A two-helix minibinder against phosphopantothenoylcysteine decarboxylase

The binder covers a mostly helical surface of phosphopantothenoylcysteine decarboxylase from Planctomycetia. Small and hydrophobic side chains line the middle of the patch, with polar and charged ones around its rim. All the structures and effects on binding described here come from computation, not from experiment.

The target sequence, which may be one domain of the enzyme: MNSNSSNAIQRSICVCVTGGGGCYKMAGVVSALAQQGDNVTVILTGNASRFIGESTFYALSGNPVITSVFDDDSAPFGAHINVARTCQLLLVAPATANFIAKASQGISDCIASTTYLAFGGPIVVAPSMNDEMWNKPTTQRNIQRISDDGAIVIGPSTGWLSCRSDGVGRLEEHDAIMAAIDSHYPN

The starting binder, our first baseline: HRYRNWSIEELREALLALIDVIDQLKAYMEENGSDPEDEKILEDFEKAKERILKKLEEKEANQ

The two are predicted to dock like this:
């Protein structure tokens, strides 16, 4: 859109990748954000690394990937504080049922949950889980709680899941994730 | 601006990582069929790989 945007302030976005389906889509989102000129910091949890490695996200973002609270020598108060100070939007995608439960309760026991708790800007959360997990009352209560706390929940959508179900649970579509970032990024 | 200060070793590792994820995505698309989002993602990965390759060739030429 901005053909003359050489004077625009660079966006600074943290993408927190937790486990679950859709990790290739998130590599695509990180790549697209970085190619359009955004400064992307990736947090990668241990379960997410089983799908796409840290080195892939490093190559796509151009920035070192954060995997633990004390992972970054340049962040003496912890990587989560550095993210909260330097990034203007946090995206958690895919967000597992486990992550959502922790976020709803204020638990801060890993880099992802600790960063969520410390982050003061807009937070977009894109859930991904099988439809039985999505439909559980406890999951729906946890989603409602983070929404009440101000998180912007996008998706999940329908589609084939690894459990061969057509139910709701699939990570939101690439373009919808990109649009949510654009519409919620502070201006 | 991305990759500008990366070492040759960092660029080689990034190139290998991009080759690997591209191959995995192509295999996924062949097995499951592709949709426009997958094609767009693949194009973005190929552009990133090309950028890394060009930078690596520049640095190796100056060695």
């Amino acid at each position: 859109m901005n053909s003359n945007s050489s004077n625009a302030i660079q966006r600074s976005i943290c993408v927190c990748v937790t486990g679950g389906g859709g990790c290739y889509k998130m590599a695509g989102v990180v790549s697209a954000l970085a190619q359009q000129g955004d400064n992307v910091t990736v947090i990668l949890t241990g379960n997410a690394s089983r799908f796409i490695g840290e080195s892939t996200f490093y190559a796509l973002s151009g920035n070192p990937v954060i995997t633990s609270v004390f992972d970054d020598d340049s962040a003496p108060f912890g990587a989560h504080i550095n993210v909260a100070r330097t990034c203007q939007l946090l995206l958690v995608a895919p967000a597992t049922a486990n992550f959502i439960a922790k976020a709803s309760q204020g638990i801060s026991d890993c880099i992802a949950s600790t960063t969520y708790l410390a982050f003061g800007g807009p937070i977009v959360v894109a859930p991904s889980m099988n439809d039985e997990m999505w439909n559980k009352p406890t999951t729906q209560r946890n989603i409602q709680r983070i929404s009440d706390d101000g998180a912007i929940v996008i998706g999940p959508s329908t589609g084939w899941l690894s459990c061969r179900s057509d139910g709701v649970g699939r990570l939101e579509e690439h373009d919808a994730i990109m649009a949510a970032i654009d519409s919620h990024y502070p201006n | 601006h991305r990759y500008r200060n990366w070492s040759i070793e960092e660029l080689r590792e990034a190139l290998l990582a991009l080759i690997d994820v591209i191959d995995q995505l192509k295999a996924y698309m062949e097995e499951n069929g592709s949709d426009p989002e997958d094609e767009k993602i693949l194009e973005d990965f190929e552009k990133a790989k090309e950028r890394i390759l060009k930078k690596l060739e520049e640095k190796e030429a100056n060695q």

The binder's first helix lies along target residues 55 to 60, and its second crosses residues 27 to 35. The loop between them reaches the target's Glu173 and His174, while the N-terminal loop sits near the target's Gly62.

The first design, E37Q/I41M/D44A, is less likely to bind, by the model. In the baseline, binder Glu37 hydrogen-bonds to the backbone of target His174, Ile41 rests on target Gly28, and the backbone of Asp44 bonds to target Gln35. The mutant has no reliable pose, so we cannot tell which change does the harm.

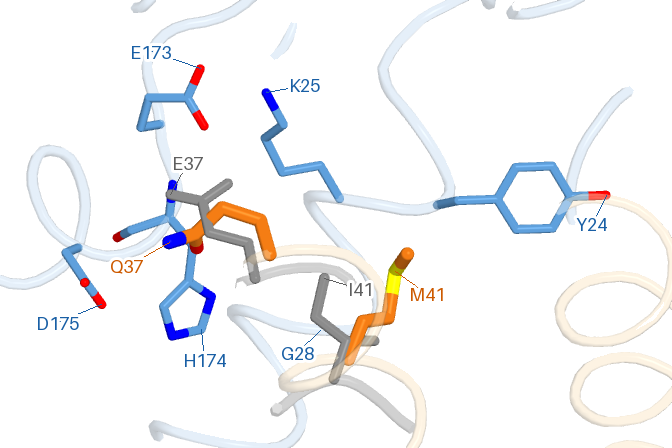
E37Q and I41M near target Gly28, Glu173 and His174, with old side chains in gray, new ones in orange and target residues in blue. Here and below, any dashes link polar atoms that lie close in one sampled model; the description keeps to bonds found in a majority of the models.

Q24D/E37R/D44L also lowers the modelled chance of binding. Binder Gln24 starts out hydrogen-bonded to target Tyr24, which a shorter aspartate might not reach. Arginine at 37 would remove a like-charge pairing with target Glu173 but bring a positive charge near target Lys25. Without a dependable pose, these remain guesses.

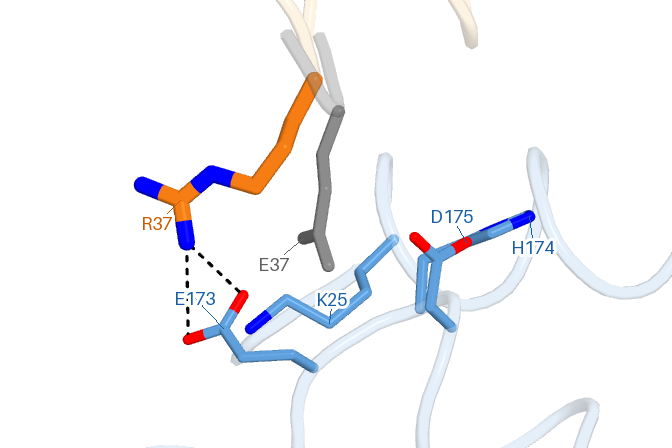
E37R with target Lys25, Glu173, His174 and Asp175.

With W6L/E10M/V21E, predicted binding is weaker, and again the model cannot place the binder with confidence. Binder Trp6 had covered target Tyr58 and Gly62, Glu10 had grazed Tyr58, and Val21 had sat against target Tyr24 and Thr56. Shrinking the tryptophan and putting a charge in that sheltered valine site could both be costly.

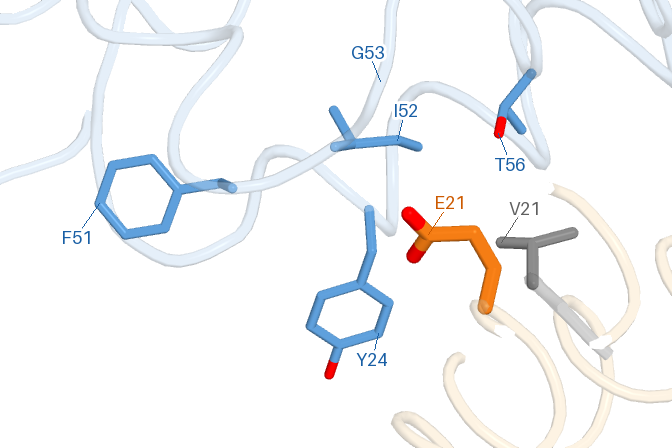
V21E among target Tyr24, Phe51, Ile52 and Thr56.

I41V/K47H leaves the prediction about where it was. Binder Val41 keeps the contact with target Gly28 and adds target Tyr24, though binder Gln24 and Phe45 each lose some packing. Position 47 only brushes target Gln35 with either side chain. The baseline stays.

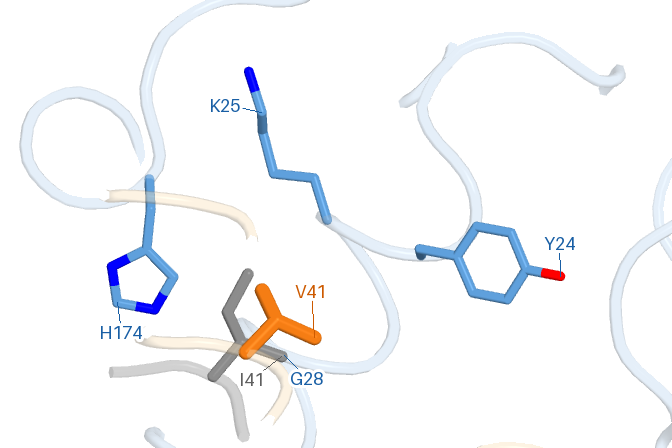
I41V beside target Tyr24, Lys25 and Gly28.

The model rates E37Q/F45Y less likely to bind and finds no convincing pose. Besides altering the loop residue next to target His174, this design adds a hydroxyl to binder Phe45, which fits against target Ala27, Gly28, Ser31 and Leu60. Such a snug, largely nonpolar site may accommodate it poorly.

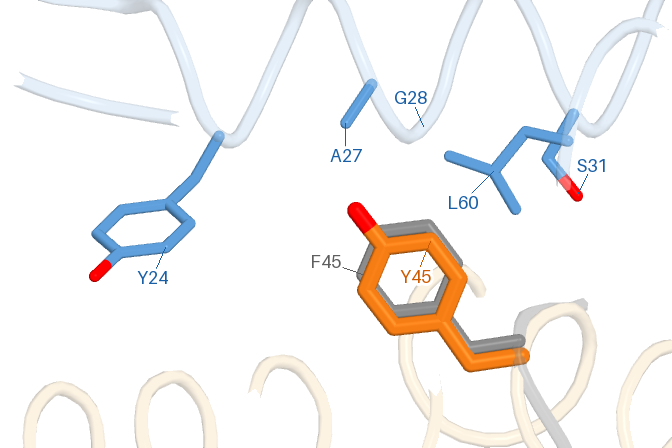
F45Y laid onto the earlier design's pose, with target Ala27, Gly28, Ser31 and Leu60.

E10R/L18M is predicted to bind more tightly and becomes the baseline. Where binder Glu10 hardly reached target Tyr58, arginine lies against it and makes a hydrogen bond. Met18 keeps leucine's contact with target Leu60 and extends to Ala59. Either longer side chain could account for the gain, which comes despite binder Ala14 loosening from target Ala59 and binder Lys40 losing its salt bridge to target Asp175.

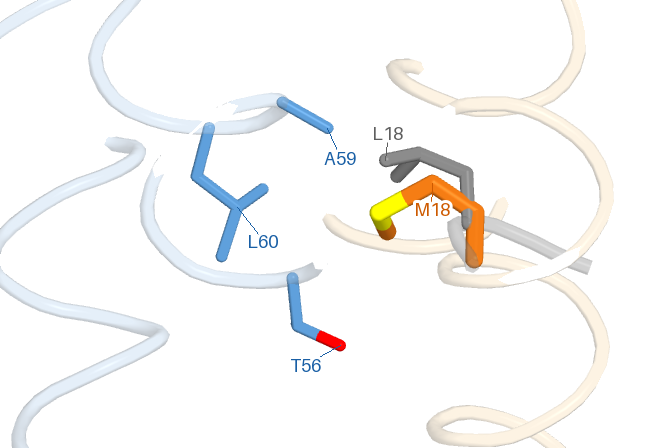
L18M next to target Thr56, Ala59 and Leu60.

For F45Y/R51K, the model expects weaker binding. Binder Tyr45 hydrogen-bonds to the backbone of target Tyr24 and Gly28, but gives up the contact phenylalanine had with target Leu60. Since binder position 51 makes no lasting contact before or after, the tyrosine is the likelier cause: its new hydrogen bonds apparently do not repay the lost hydrophobic packing.

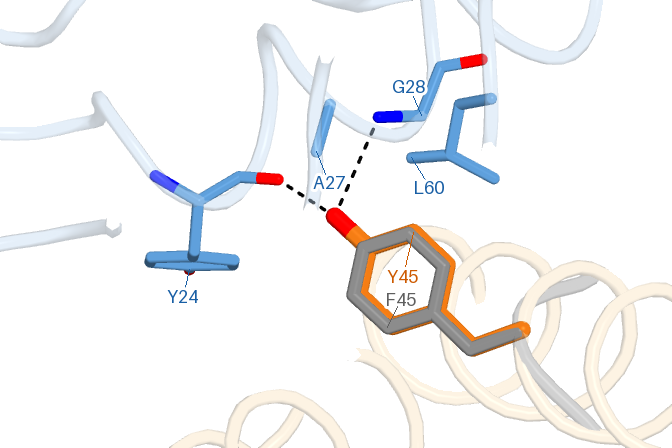
F45Y with target Tyr24, Ala27, Gly28 and Leu60.

P36T/K40L/D44Q is about as likely to bind as the baseline, by the model, and is not kept. Binder Leu40 picks up target His174. Gln44, replacing an aspartate that now only skims the surface, touches target Ala32 and hydrogen-bonds with Ser31 and Gln35. Binder position 36 stays clear of the target. The contacts do not explain why these additions bring no gain.

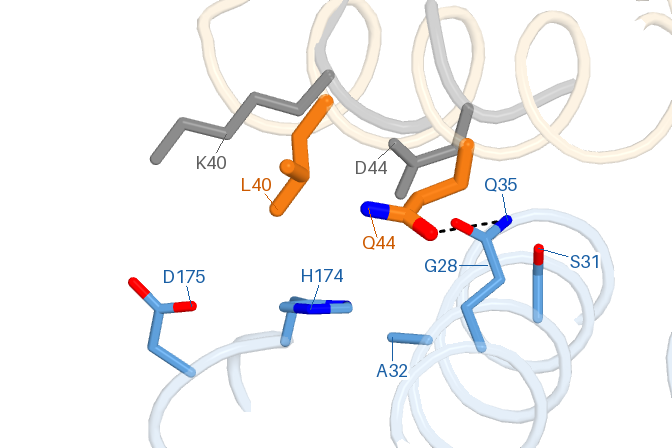
D44Q and K40L near target Ser31, Ala32, Gln35 and His174.

R10Q/A14V/Y28F is far less likely to bind, by the model, and has no trustworthy pose. It removes the binder arginine that holds target Tyr58, enlarges binder Ala14 next to target Ala59, and strips the hydroxyl from binder Tyr28, which had hydrogen-bonded to target Arg164. Their effects cannot be separated.

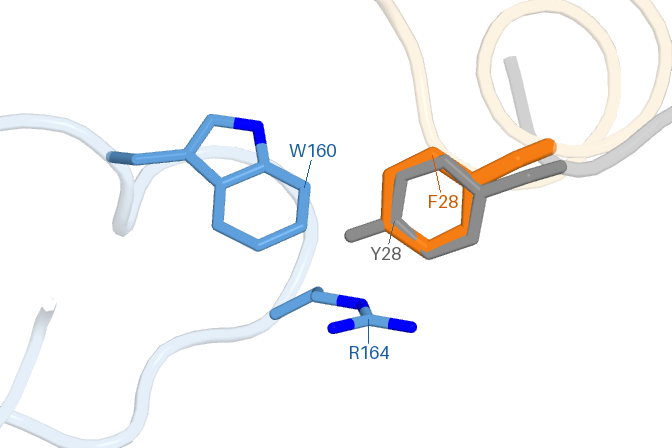
Y28F with target Trp160 and Arg164.

Y28M/D44L is predicted to bind much more tightly, and both mutations enter the baseline. Binder position 28 lets go of target Arg164 and, as methionine, settles on target Tyr24, so that hydrogen bond is evidently dispensable. Binder Leu44 covers target Gly28 and Ala32, with its backbone bonded to Gln35. These small residues offer a charge little, and probably suit leucine better than aspartate. D44L also appeared in an earlier, weaker design, so its company matters, and neither mutation can take sole credit here.

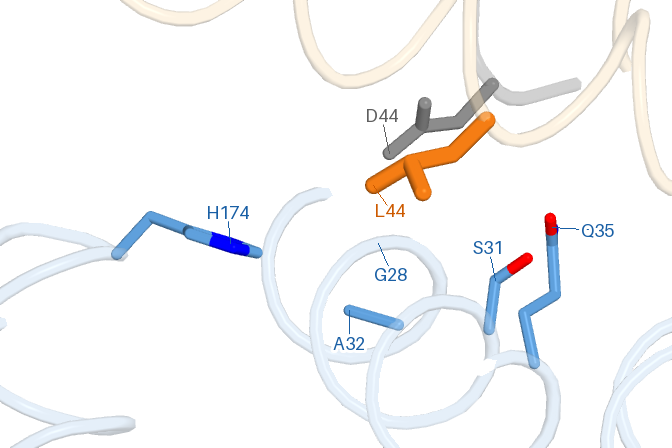
D44L over target Gly28, Ser31, Ala32 and Gln35.

Predicted binding weakens sharply with R2I/W6V/K40Q. Binder Arg2 had lain across target Ala34, Ser61 and Gly62, bonding to the Ala34 backbone, and Trp6 had covered target Tyr58 and Gly62. The short, branched replacements scarcely reach these residues, which suggests that the N-terminal loop needs longer side chains. Binder Gln40 also reduces a salt bridge with target Asp175, present again in this baseline, to a hydrogen bond.

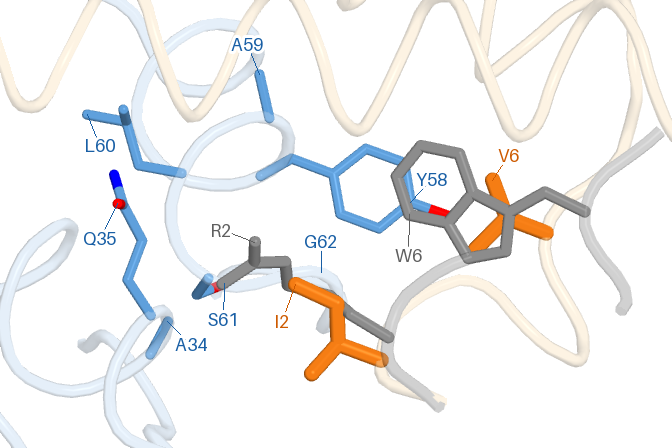
R2I and W6V near target Ala34, Tyr58, Ser61 and Gly62.

R10F/D35K makes binding much less likely in the model. Binder Phe10 still touches target Tyr58 but cannot form arginine's hydrogen bond. Binder Asp35 had made salt bridges to target Lys25 and Arg170, and lysine loses both while setting its own positive charge beside Arg170. The charge reversal looks the larger problem, although it is not tested alone.

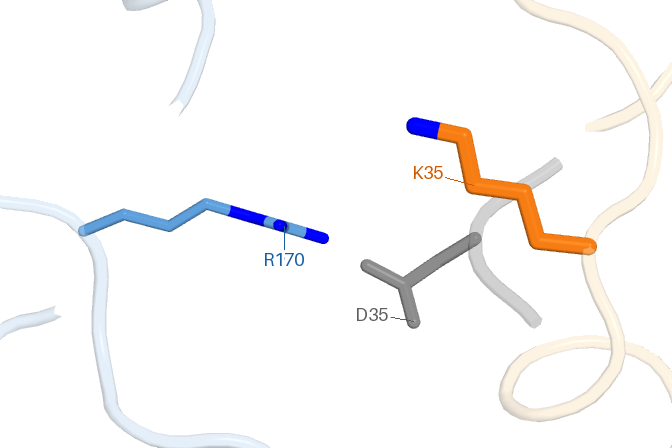
D35K beside target Arg170, with the old binder laid onto the new pose.

W6Y/A14K/A48D is likewise predicted to bind far more weakly, with no settled pose. Binder Ala14 sits directly on target Ala59, where a lysine probably has too little room. Asp48 puts a charge where alanine lightly touched target Ser31, Gln35 and Leu60, and Tyr6 offers target Tyr58 and Gly62 a smaller ring than tryptophan did.

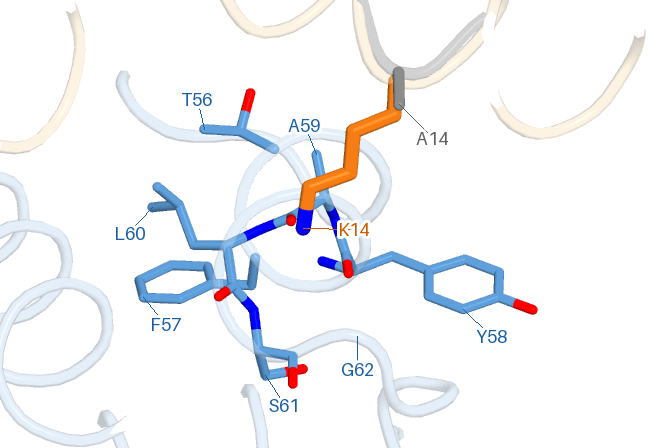
A14K laid onto the earlier design's pose, with target Tyr58, Ala59 and Leu60.

R10K/M18A brings a large drop in predicted binding. Binder Lys10 leaves target Tyr58 for the backbone of Gly62, while Ala18 loses target Ala59 and barely reaches Leu60. The whole binder shifts, and its Arg2 comes away from target Ala34 and Ser61. The two original side chains may together hold the first helix in register, in a way that keeping a positive charge does not ensure.

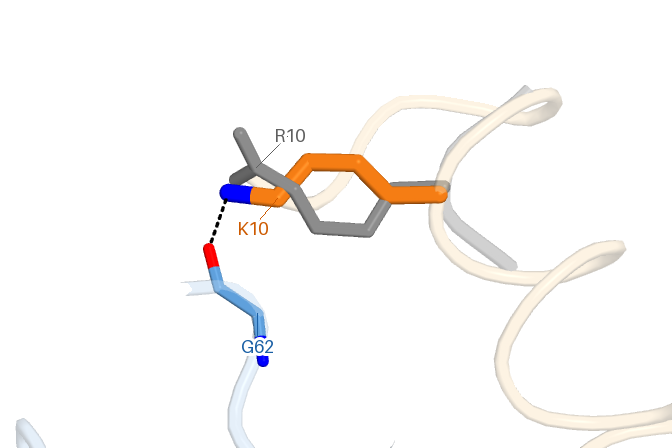
R10K near target Gly62, with the old binder laid onto the new pose.

By the model, E37Y/L44M is far less likely to bind. Binder Tyr37 still touches and hydrogen-bonds to target His174, but loses glutamate's salt bridge to target Lys25 and its bond to the His174 backbone. Met44 keeps only target Gly28, dropping Ala32 and Gln35. At the other end, binder Arg2 leaves target Ala34 and Trp6 leaves target Gly62, so a poor local fit may spread across the interface.

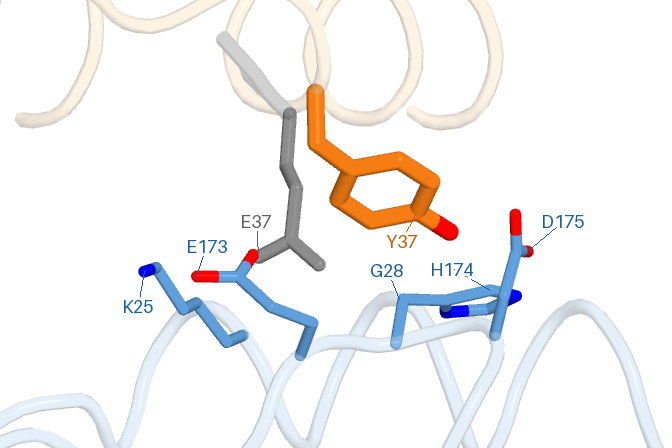
E37Y with target Lys25, Glu173, His174 and Asp175.

V21L/E37Q/K55E is predicted to bind more tightly and takes over as the baseline. Binder Leu21 retains target Thr56 and reaches Leu60, which valine did not. Gln37 gives up the salt bridge to target Lys25, but escapes the like charge of Glu173 and hydrogen-bonds to the His174 backbone and to both backbone and side chain of Asp175. Binder position 55 stays off the target. E37Q was also in two weaker designs, so any benefit may depend on its surroundings, or the gain may belong to the leucine.

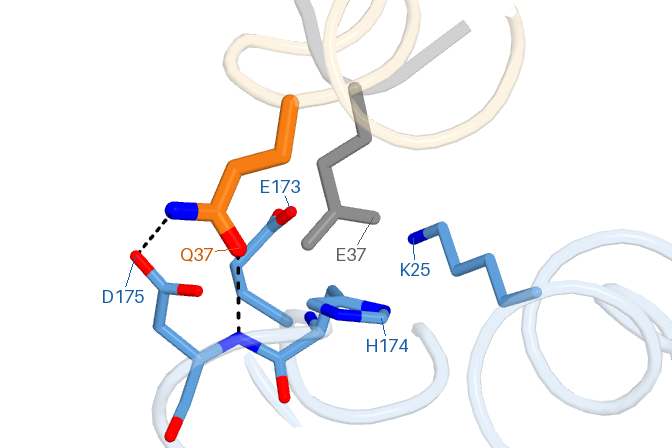
E37Q beside target Lys25, Glu173, His174 and Asp175.

R2M/K47N makes no real difference to predicted binding and is set aside. Binder Met2 stays on target Ala34 and Gly62, losing the Ser61 contact and arginine's hydrogen bond to the Ala34 backbone. Binder position 47 remains marginal to target Gln35. A long, unbranched side chain seems sufficient at position 2, even without a charge.

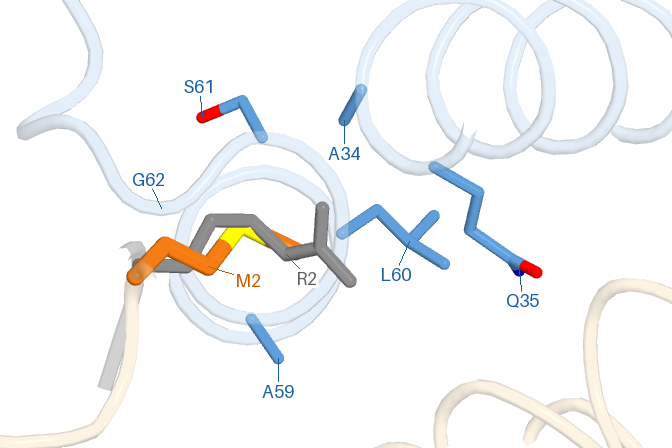
R2M with target Ala34, Ser61 and Gly62.

With R2M/Q24G the modelled likelihood of binding is again essentially unchanged, and the baseline stands. Binder Met2 makes the same contacts as in the previous design. Binder Gln24 by now only grazes target Phe51, so glycine has little to lose at the interface.

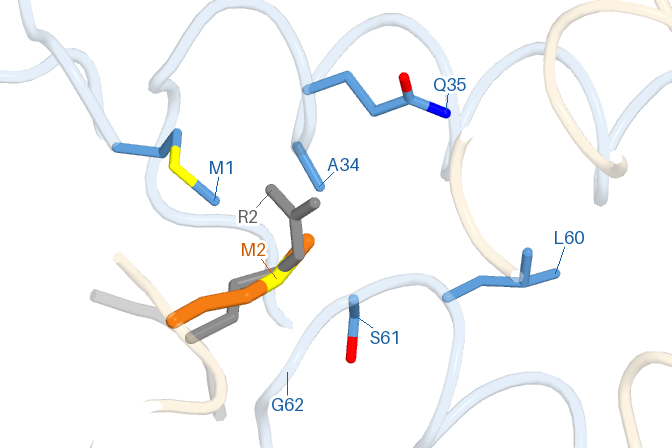
R2M near target Ala34, Gln35, Ser61 and Gly62.

The best design overall carries E10R/L18M/V21L/Y28M/E37Q/D44L/K55E. It has a confidently modelled interface and is predicted to bind much more tightly than the starting binder.

Its sequence: HRYRNWSIERLREALLAMIDLIDQLKAMMEENGSDPQDEKILELFEKAKERILKELEEKEANQ

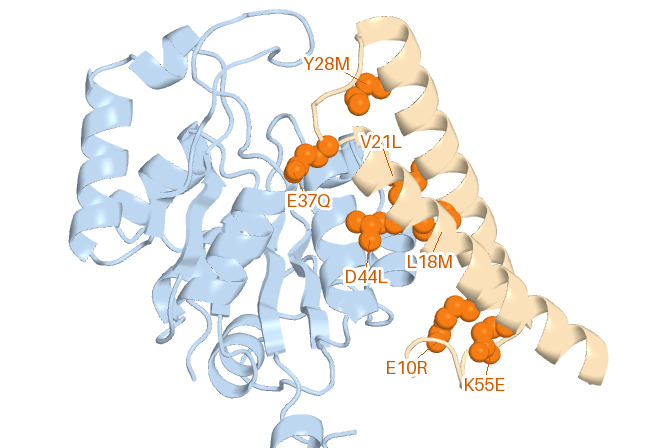
The whole final complex, with the target in pale blue, the binder in pale orange and side chains that differ from the start as orange spheres.

The predictions favor a hydrophobic center on the binder: Met18, Leu21 and Phe45 around target Leu60, Met28 and Ile41 against target Tyr24, and Leu44 on target Ala32. Valine also seems acceptable at binder position 41, and position 14 looks best kept small opposite target Ala59. Toward the N-terminus, they favor tryptophan at 6 and arginine at 10 against target Tyr58, with a long side chain, arginine or methionine, at 2. In the connecting loop, binder Asp35 complements target Lys25 and Arg170, while Gln37 suits target His174 and Asp175 in the final setting. Binder Lys40 pairs with that same aspartate.

The predictions argue against a positive charge at binder position 35, charges at 14 or 21, tyrosine at 45, large side chains at 37, and shortening 6, 10 or 18. Binder positions 24 and 47 appear more forgiving. Because every design changes several residues at once, these preferences are inferences, and they are best supported in the combinations modelled here.